A glutamate near the C-terminal end of the target, a DUF2384 domain-containing protein from Cronobacter, is the most distinctive residue of this site, placing a negative charge beside a surface rich in leucine and tryptophan. The binder is a 92-residue minibinder. All structures and effects below come from computational prediction, and none is measured.

Target sequence: MKRAGQSSEPAHAVPLQARNRERLDALRQTVLDESRWLSAGEVSLAAGAALKNPSATANRWKQAGKVFALPVNGKDRYPAWAFDEGGQPLPSLKSILALFREKTPWTIALWFHSPNAWLGGEKPKDRLKADPQAVLDAAKAEAEGPMHG

Starting binder sequence: EEVFVVVIDENDSDPVEILEKIFEVAKKEPPTASFRVGNVSIRIVRDPDTGDYTFIVISKKKIEVFILDKDEIKKKSSVEELVKEILEFVEQ

Modelled complex:
């Protein structure tokens, strides 16, 4: 069984752009598999909101920059790690998302789900509750660049 | 046990600087590295099983993924090709 780095010329036989599209698709699937992704209704229910407009709470928080959503099959999906035990958005998330306001939802999701050298190799999503300032600092370094402030 | 590289650079999107940073990664072989050159943010993740390096390149609102294996990252011609592809992506 032979794969990358073992075939005589596999990297040059597949154009770089074609390999990149396939790899991006795989990374996106990993993001979806690594976390629980909540519907707008699930977000509202966890927050204790009334059921008459089950998507209103999640949408209001998204519009206020308190959480972000991935578009999955035409529906907004929200990462469970973005919420505390009471179903409220983590307080630090708004400041972090403000740094990424020009980024697509998938870029934001990939950032939170990828090992980050600024965090000693941890994923931002896994460090967010324990050390939100460290995650914010990492986001500043990548979003704004050096000596920005 | 793990070695991580964090590099901050305020230079413009200079292909020579990007190439030099990638060679630094190839030399040190960290499990992950991050650096910024101009408006390009590059995160490199090393697969410990295969030695493959995945480059996650972010510029403005775009993201792209490139891969070099453990031998390609040490070859000047391969890294030069990668840097050209990265800058073409950024230019879009």
């Amino acid at each position: 069984m032979k794969r990358a780095g073992q075939s005589s010329e596999p990297a040059h036989a597949v154009p770089l752009q074609a390999r990149n599209r396939e790899r991006l698709d795989a990374l996106r699937q990993t993001v979806l598999d690594e976390s629980r992704w909540l519907s707008a209704g699930e977000v509202s229910l966890a927050a204790g909101a009334a059921l008459k407009n089950p998507s209103a709470t999640a949408n209001r928080w998204k519009q206020a920059g308190k959480v972000f959503a991935l578009p999955v099959n035409g529906k907004d999906r929200y990462p469970a790690w973005a919420f505390d035990e009471g179903g409220q958005p983590l307080p630090s998330l708004k400041s972090i998302l403000a740094l990424f306001r020009e980024k697509t939802p998938w870029t934001i999701a990939l950032w939170f789900h990828s090992p980050n050298a600024w965090l000693g190799g941890e994923k931002p999503k896994d460090r967010l509750k324990a050390d939100p300032q460290a995650v914010l600092d990492a986001a500043k370094a990548e979003a704004e660049g050096p000596m920005h402030g | 046990e793990e070695v991580f590289v964090v590099v901050i650079d305020e230079n413009d999107s200079d292909p020579v600087e990007i190439l030099e940073k990638i060679f630094e990664v190839a030399k040190k072989e960290p499990p992950t590295a991050s650096f910024r050159v101009g408006n390009v943010s590059i995160r490199i993740v090393r697969d410990p099983d295969t030695g493959d390096y995945t480059f996650i390149v972010i510029s403005k609102k775009k993201i792209e993924v490139f891969i070099l294996d453990k031998d390609e990252i040490k070859k000047k011609s391969s890294v030069e090709e990668l840097v050209k592809e990265i800058l073409e992506f950024v230019e879009q």

At the start, binder R43 forms a salt bridge with that glutamate, target E142, and binder R36 hydrogen-bonds to its backbone. Binder I58, I63, V65 and I67 lie along target T107, L110, L27, L24 and R23. Each design places its replacements in the running best, initially the starting binder.

The first design combines R to K at position 36, S to A at position 41 and I to F at position 56, and the predicted call is reduced binding. Binder R36 loses its hold on target E142 and G145, as the complex can no longer be placed reliably. Binder S41 and I56 only graze the target beforehand, but no replacement can be singled out.

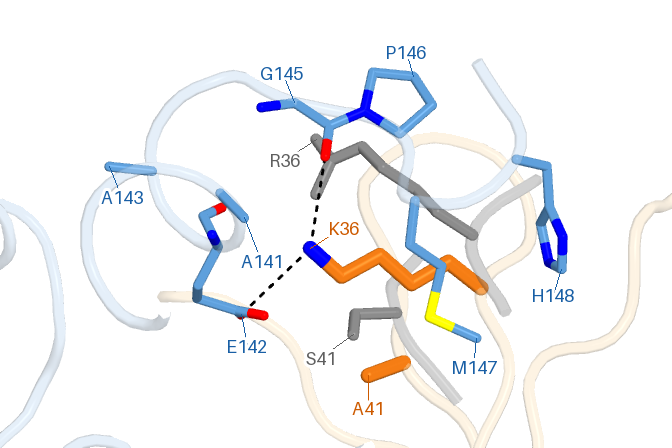
Binder R to K at position 36 and S to A at position 41 near target E142, G145 and P146, with old side chains gray, new ones orange and target residues blue. These views use one predicted model apiece and draw its polar contacts as dashes; the discussion ignores those that don't recur across predictions.

The predicted consequence of S to D at position 78 is weakened binding. Binder S78, in helix 2, has no lasting contact with the target, yet the binding arrangement becomes uncertain. The contacts offer no explanation, which suggests that the starting pose is easily disturbed.

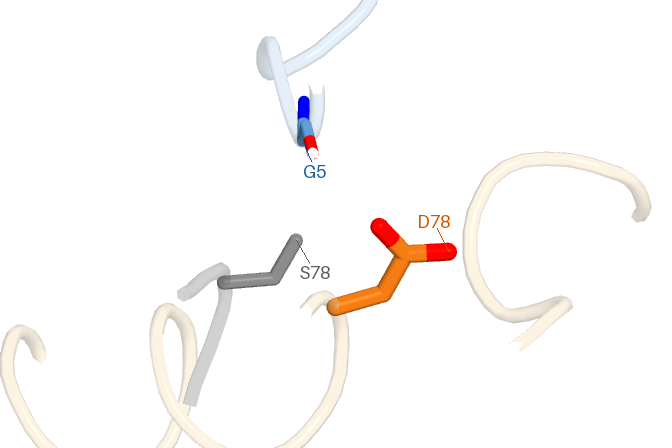
Binder S to D at position 78, with target G5.

The design with R to K at position 43, D to V at position 52 and K to H at position 61 seems, in the prediction, to bind less strongly than the running best. The salt bridge from binder R43 to target E142 and the contact of binder K61 with target E102 are both at stake. With no dependable pose, the roles of the new side chains remain unknown.

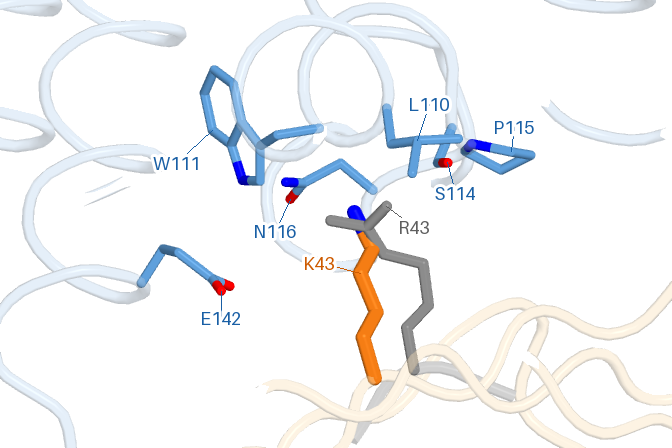
Binder R to K at position 43 among target S114, P115 and E142.

Introduced together, R to K at position 36 and E to D at position 72 compromise the computed affinity. The pose is again unresolved. Binder E72 makes no regular contact here, so suspicion falls on position 36, where lysine keeps the charge but lacks arginine's broad hydrogen-bonding group. The pairing leaves this unproven.

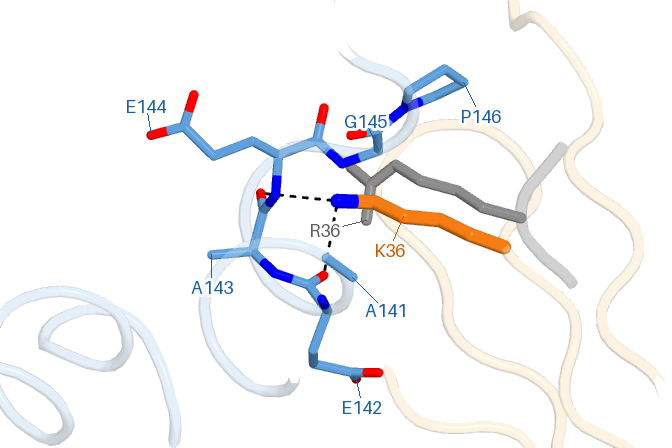
Binder R to K at position 36 beside target E142 and G145.

S to N at position 59 with I to M at position 63 is predicted to be beneficial for binding. Binder residue 59 gives up a faint contact with target K103. Binder residue 63 moves from target L110 to T107, while binder I56 takes up L110. The flexible methionine may let these nonpolar side chains share the surface better, although its effect is not isolated. This design becomes the running best.

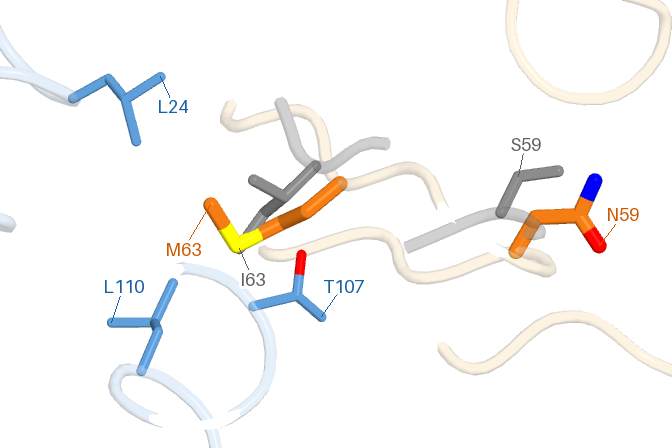
Binder I to M at position 63 and S to N at position 59, with target L24, T107 and L110.

With R to N at position 43, the modelled hold on the target tightens greatly. In the running best, the arginine in strand 3 bridges to target E142, bonds to the backbone of P115 and touches N116. Asparagine trades all this for a hydrogen bond to E142, and binder N59 gains a backbone bond to target K103. A compact amide plausibly lets the sheet seat better while still satisfying the glutamate. The replacement is carried forward.

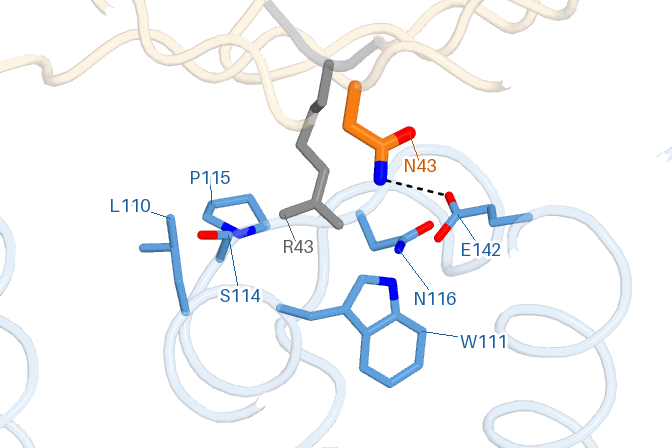
Binder R to N at position 43 among target P115, N116 and E142.

For K to S at position 62, the predicted call is greatly reduced binding. Either side chain, in strand 5, only brushes target K103. The losses lie nearby: binder K60 drops its backbone bond to K103, and binder I58 leaves target A143. The lysine may therefore support the shape of the adjoining turn.

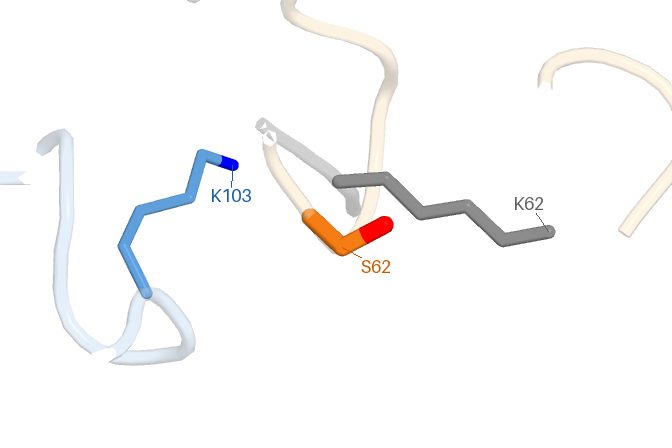
Binder K to S at position 62 near target K103.

The expected consequence of E to L at position 88 is preserved binding. Neither residue engages the target from this part of helix 2, and a new hydrogen bond between binder E85 and target Q17 brings no evident benefit. The running best is unchanged.

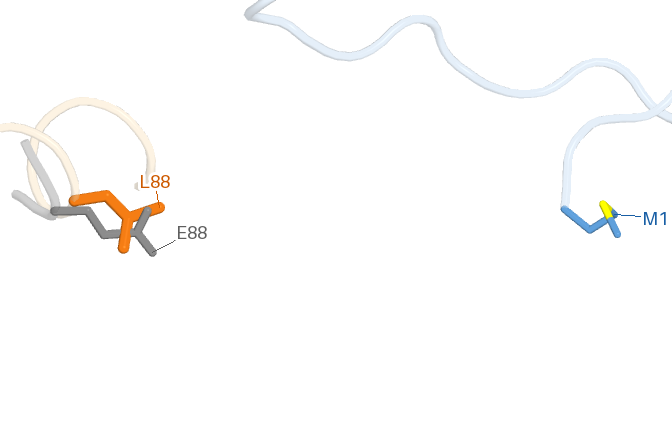
Binder E to L at position 88, with target M1.

The design with G to S at position 38, N to L at position 43 and I to V at position 67 appears in the model to bind far less strongly. No trustworthy pose remains. Leucine cannot supply the hydrogen bond to target E142, valine offers less surface to target R23 and L24, and serine may restrict the binder loop near target P146. Any of these could contribute.

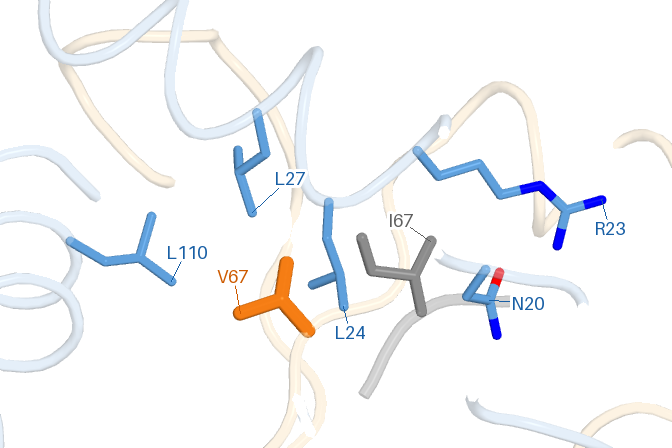
Binder I to V at position 67, laid onto the earlier design's pose, with target N20, R23 and L24.

Introduced into the binder, D to N at position 69 compromises the predicted affinity. The loop aspartate forms a salt bridge with target R23, which the neutral amide scarcely reaches, so the charge probably matters. Binder I58 also leaves target A143. New contacts from binder S34 to target W118 and binder R36 to the target E142 backbone do not compensate.

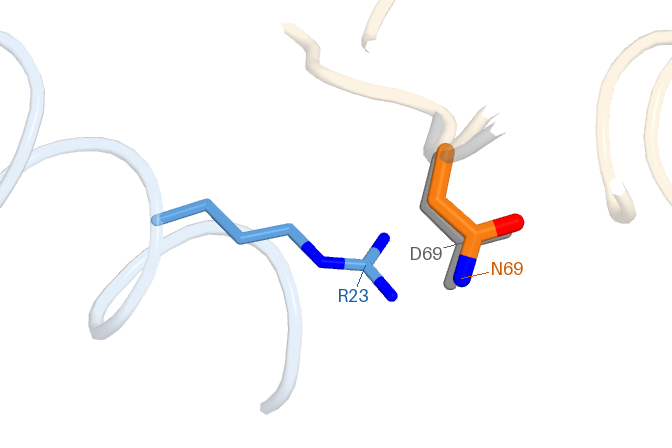
Binder D to N at position 69 beside target R23.

R to K at position 36 with F to W at position 66 is predicted to be strongly detrimental. Binder R36 here bonds to the backbone of target A141 and rests against G145 and P146, whereas binder F66 makes no consistent contact. The pose is lost, as in the earlier designs with K36, though a bulky tryptophan could also disturb strand 5.

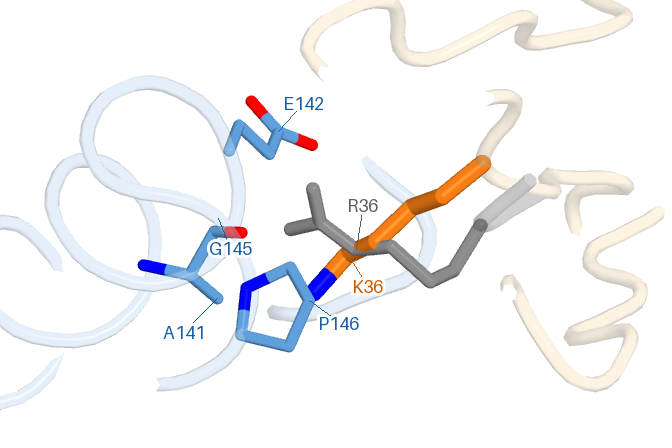
Binder R to K at position 36, laid onto the earlier design's pose, with target A141, G145 and P146.

With N to K at position 11, D to L at position 52 and T to I at position 54, the computed hold tightens. Binder residue 11 stays clear of the target. In strand 4, L52 newly lies against target R23, and I54 turns a marginal contact with target L27 into firm packing. Added nonpolar surface is the likely reason, though the credit cannot be divided. All three replacements enter the running best.

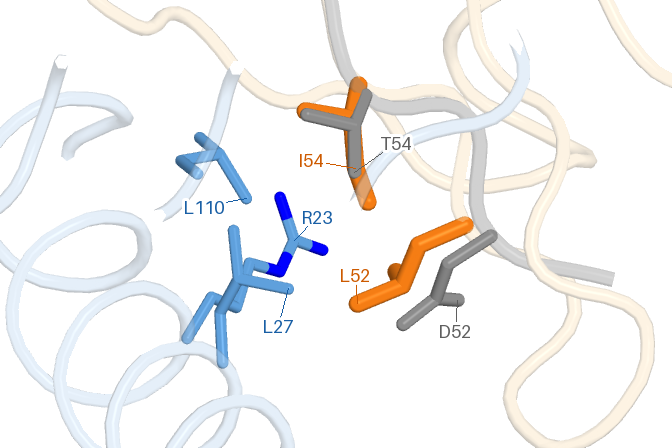
Binder T to I at position 54 and D to L at position 52, with target R23, L27 and L110.

For S to A at position 41, I to V at position 67 and E to D at position 72, the predicted call is reduced binding. Binder A41 still touches target E142, and binder D72 keeps the salt bridge to target R23 while adding one to R19. Binder V67, however, loses target L24 and shifts its backbone bond from N20 to R23, and binder I58 leaves target A143. Poorer packing may outweigh the added charge pairing.

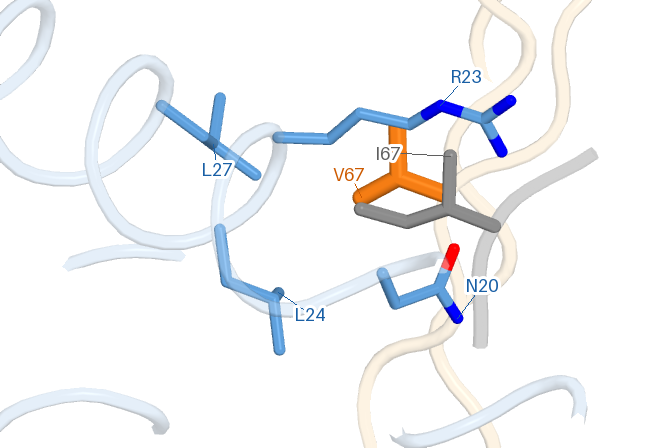
Binder I to V at position 67 among target N20, R23 and L24.

The modelled consequence of L to F at position 52 is weakened binding. Both side chains rest against target R23, so the contacts do not account for the difference. The rigid ring may simply fit less well beside the arginine.

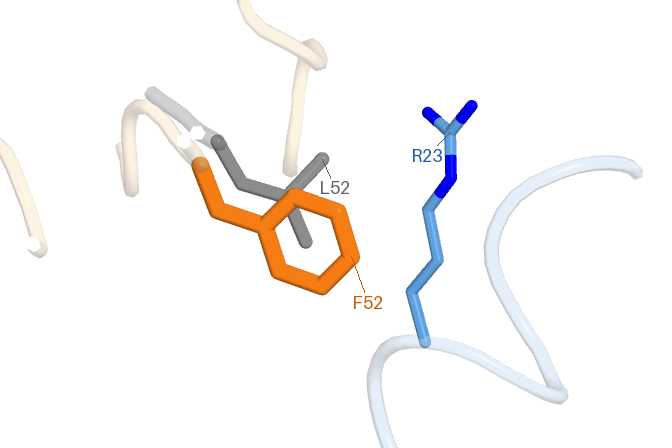
Binder L to F at position 52 against target R23.

The design with T to V at position 32, D to E at position 71 and E to I at position 81 is predicted to bind far less strongly. Binder V32 still covers target P115, N116 and A117, but lacks the hydroxyl to bond to the P115 backbone, a plausible cost. Binder residue 71 remains out of contact. Binder I81 gains target L16 and binder R36 the target E142 backbone, while binder I58 and I67 lose target A143 and L24, respectively.

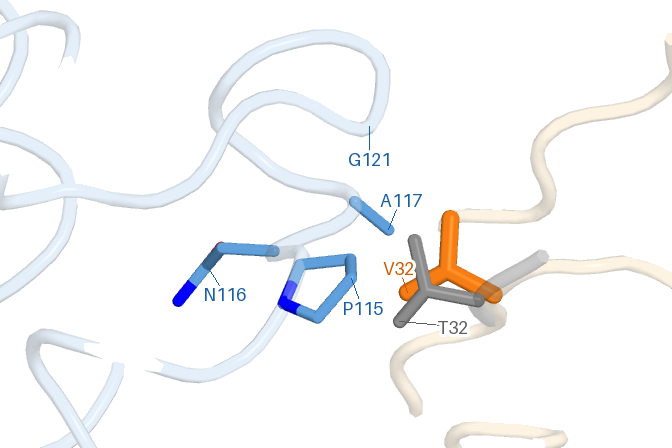
Binder T to V at position 32 beside target P115, N116 and A117.

Introduced together, V to Y at position 5, N to L at position 39 and I to F at position 58 severely compromise the expected affinity. Binder Y5 keeps target W118 but loses A117, and binder F58 keeps target E142 but loses A143. Binder residue 39 drifts from target P146, and binder M63 from target W111. The aromatic rings may be too large for surfaces formed by alanines.

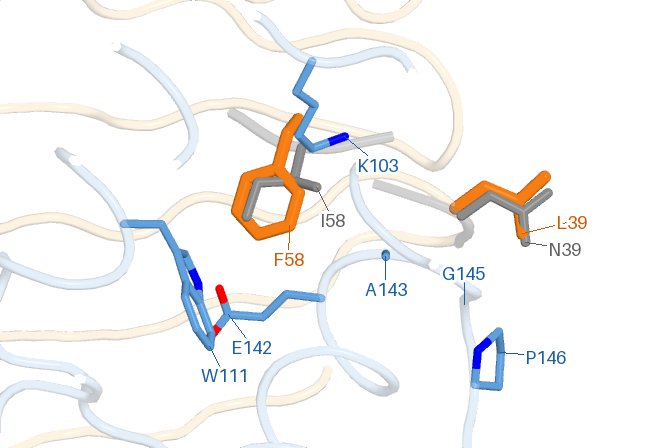
Binder I to F at position 58 and N to L at position 39, with target W111, E142, A143 and P146.

The best design overall carries K11, N43, L52, I54, N59 and M63. It has a confidently modelled interface and is predicted to bind far better than the start.

Final binder sequence: EEVFVVVIDEKDSDPVEILEKIFEVAKKEPPTASFRVGNVSINIVRDPDTGLYIFIVINKKKMEVFILDKDEIKKKSSVEELVKEILEFVEQ

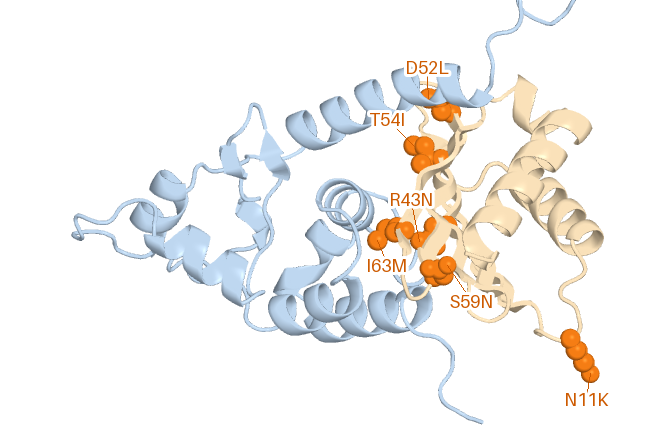
The final complex, with the target pale blue, the binder pale orange and side chains that differ from the start as orange spheres.

The predictions favor a binder sheet with aliphatic side chains in the middle and well-placed polar groups around them. The clearest preferences come from single replacements: asparagine over arginine at position 43, facing target E142; aspartate and leucine at positions 69 and 52, facing target R23; and lysine at position 62. Binder I54, I56, M63, V65 and I67 cover the nonpolar surface of target L24, L27, F100, L110 and W111, while the backbone of binder residues 59, 60 and 67 bonds to target K103 and N20. Combined replacements give weaker support for keeping binder T32 at the target P115 backbone, binder R36 near target A141, and binder V5 and I58 against the target's alanines. The predictions disfavor neutralizing position 69, shortening position 62 and placing phenylalanine at position 52. More tentatively, they advise against lysine at position 36, valine at positions 32 and 67, and aromatic rings at positions 5 and 58.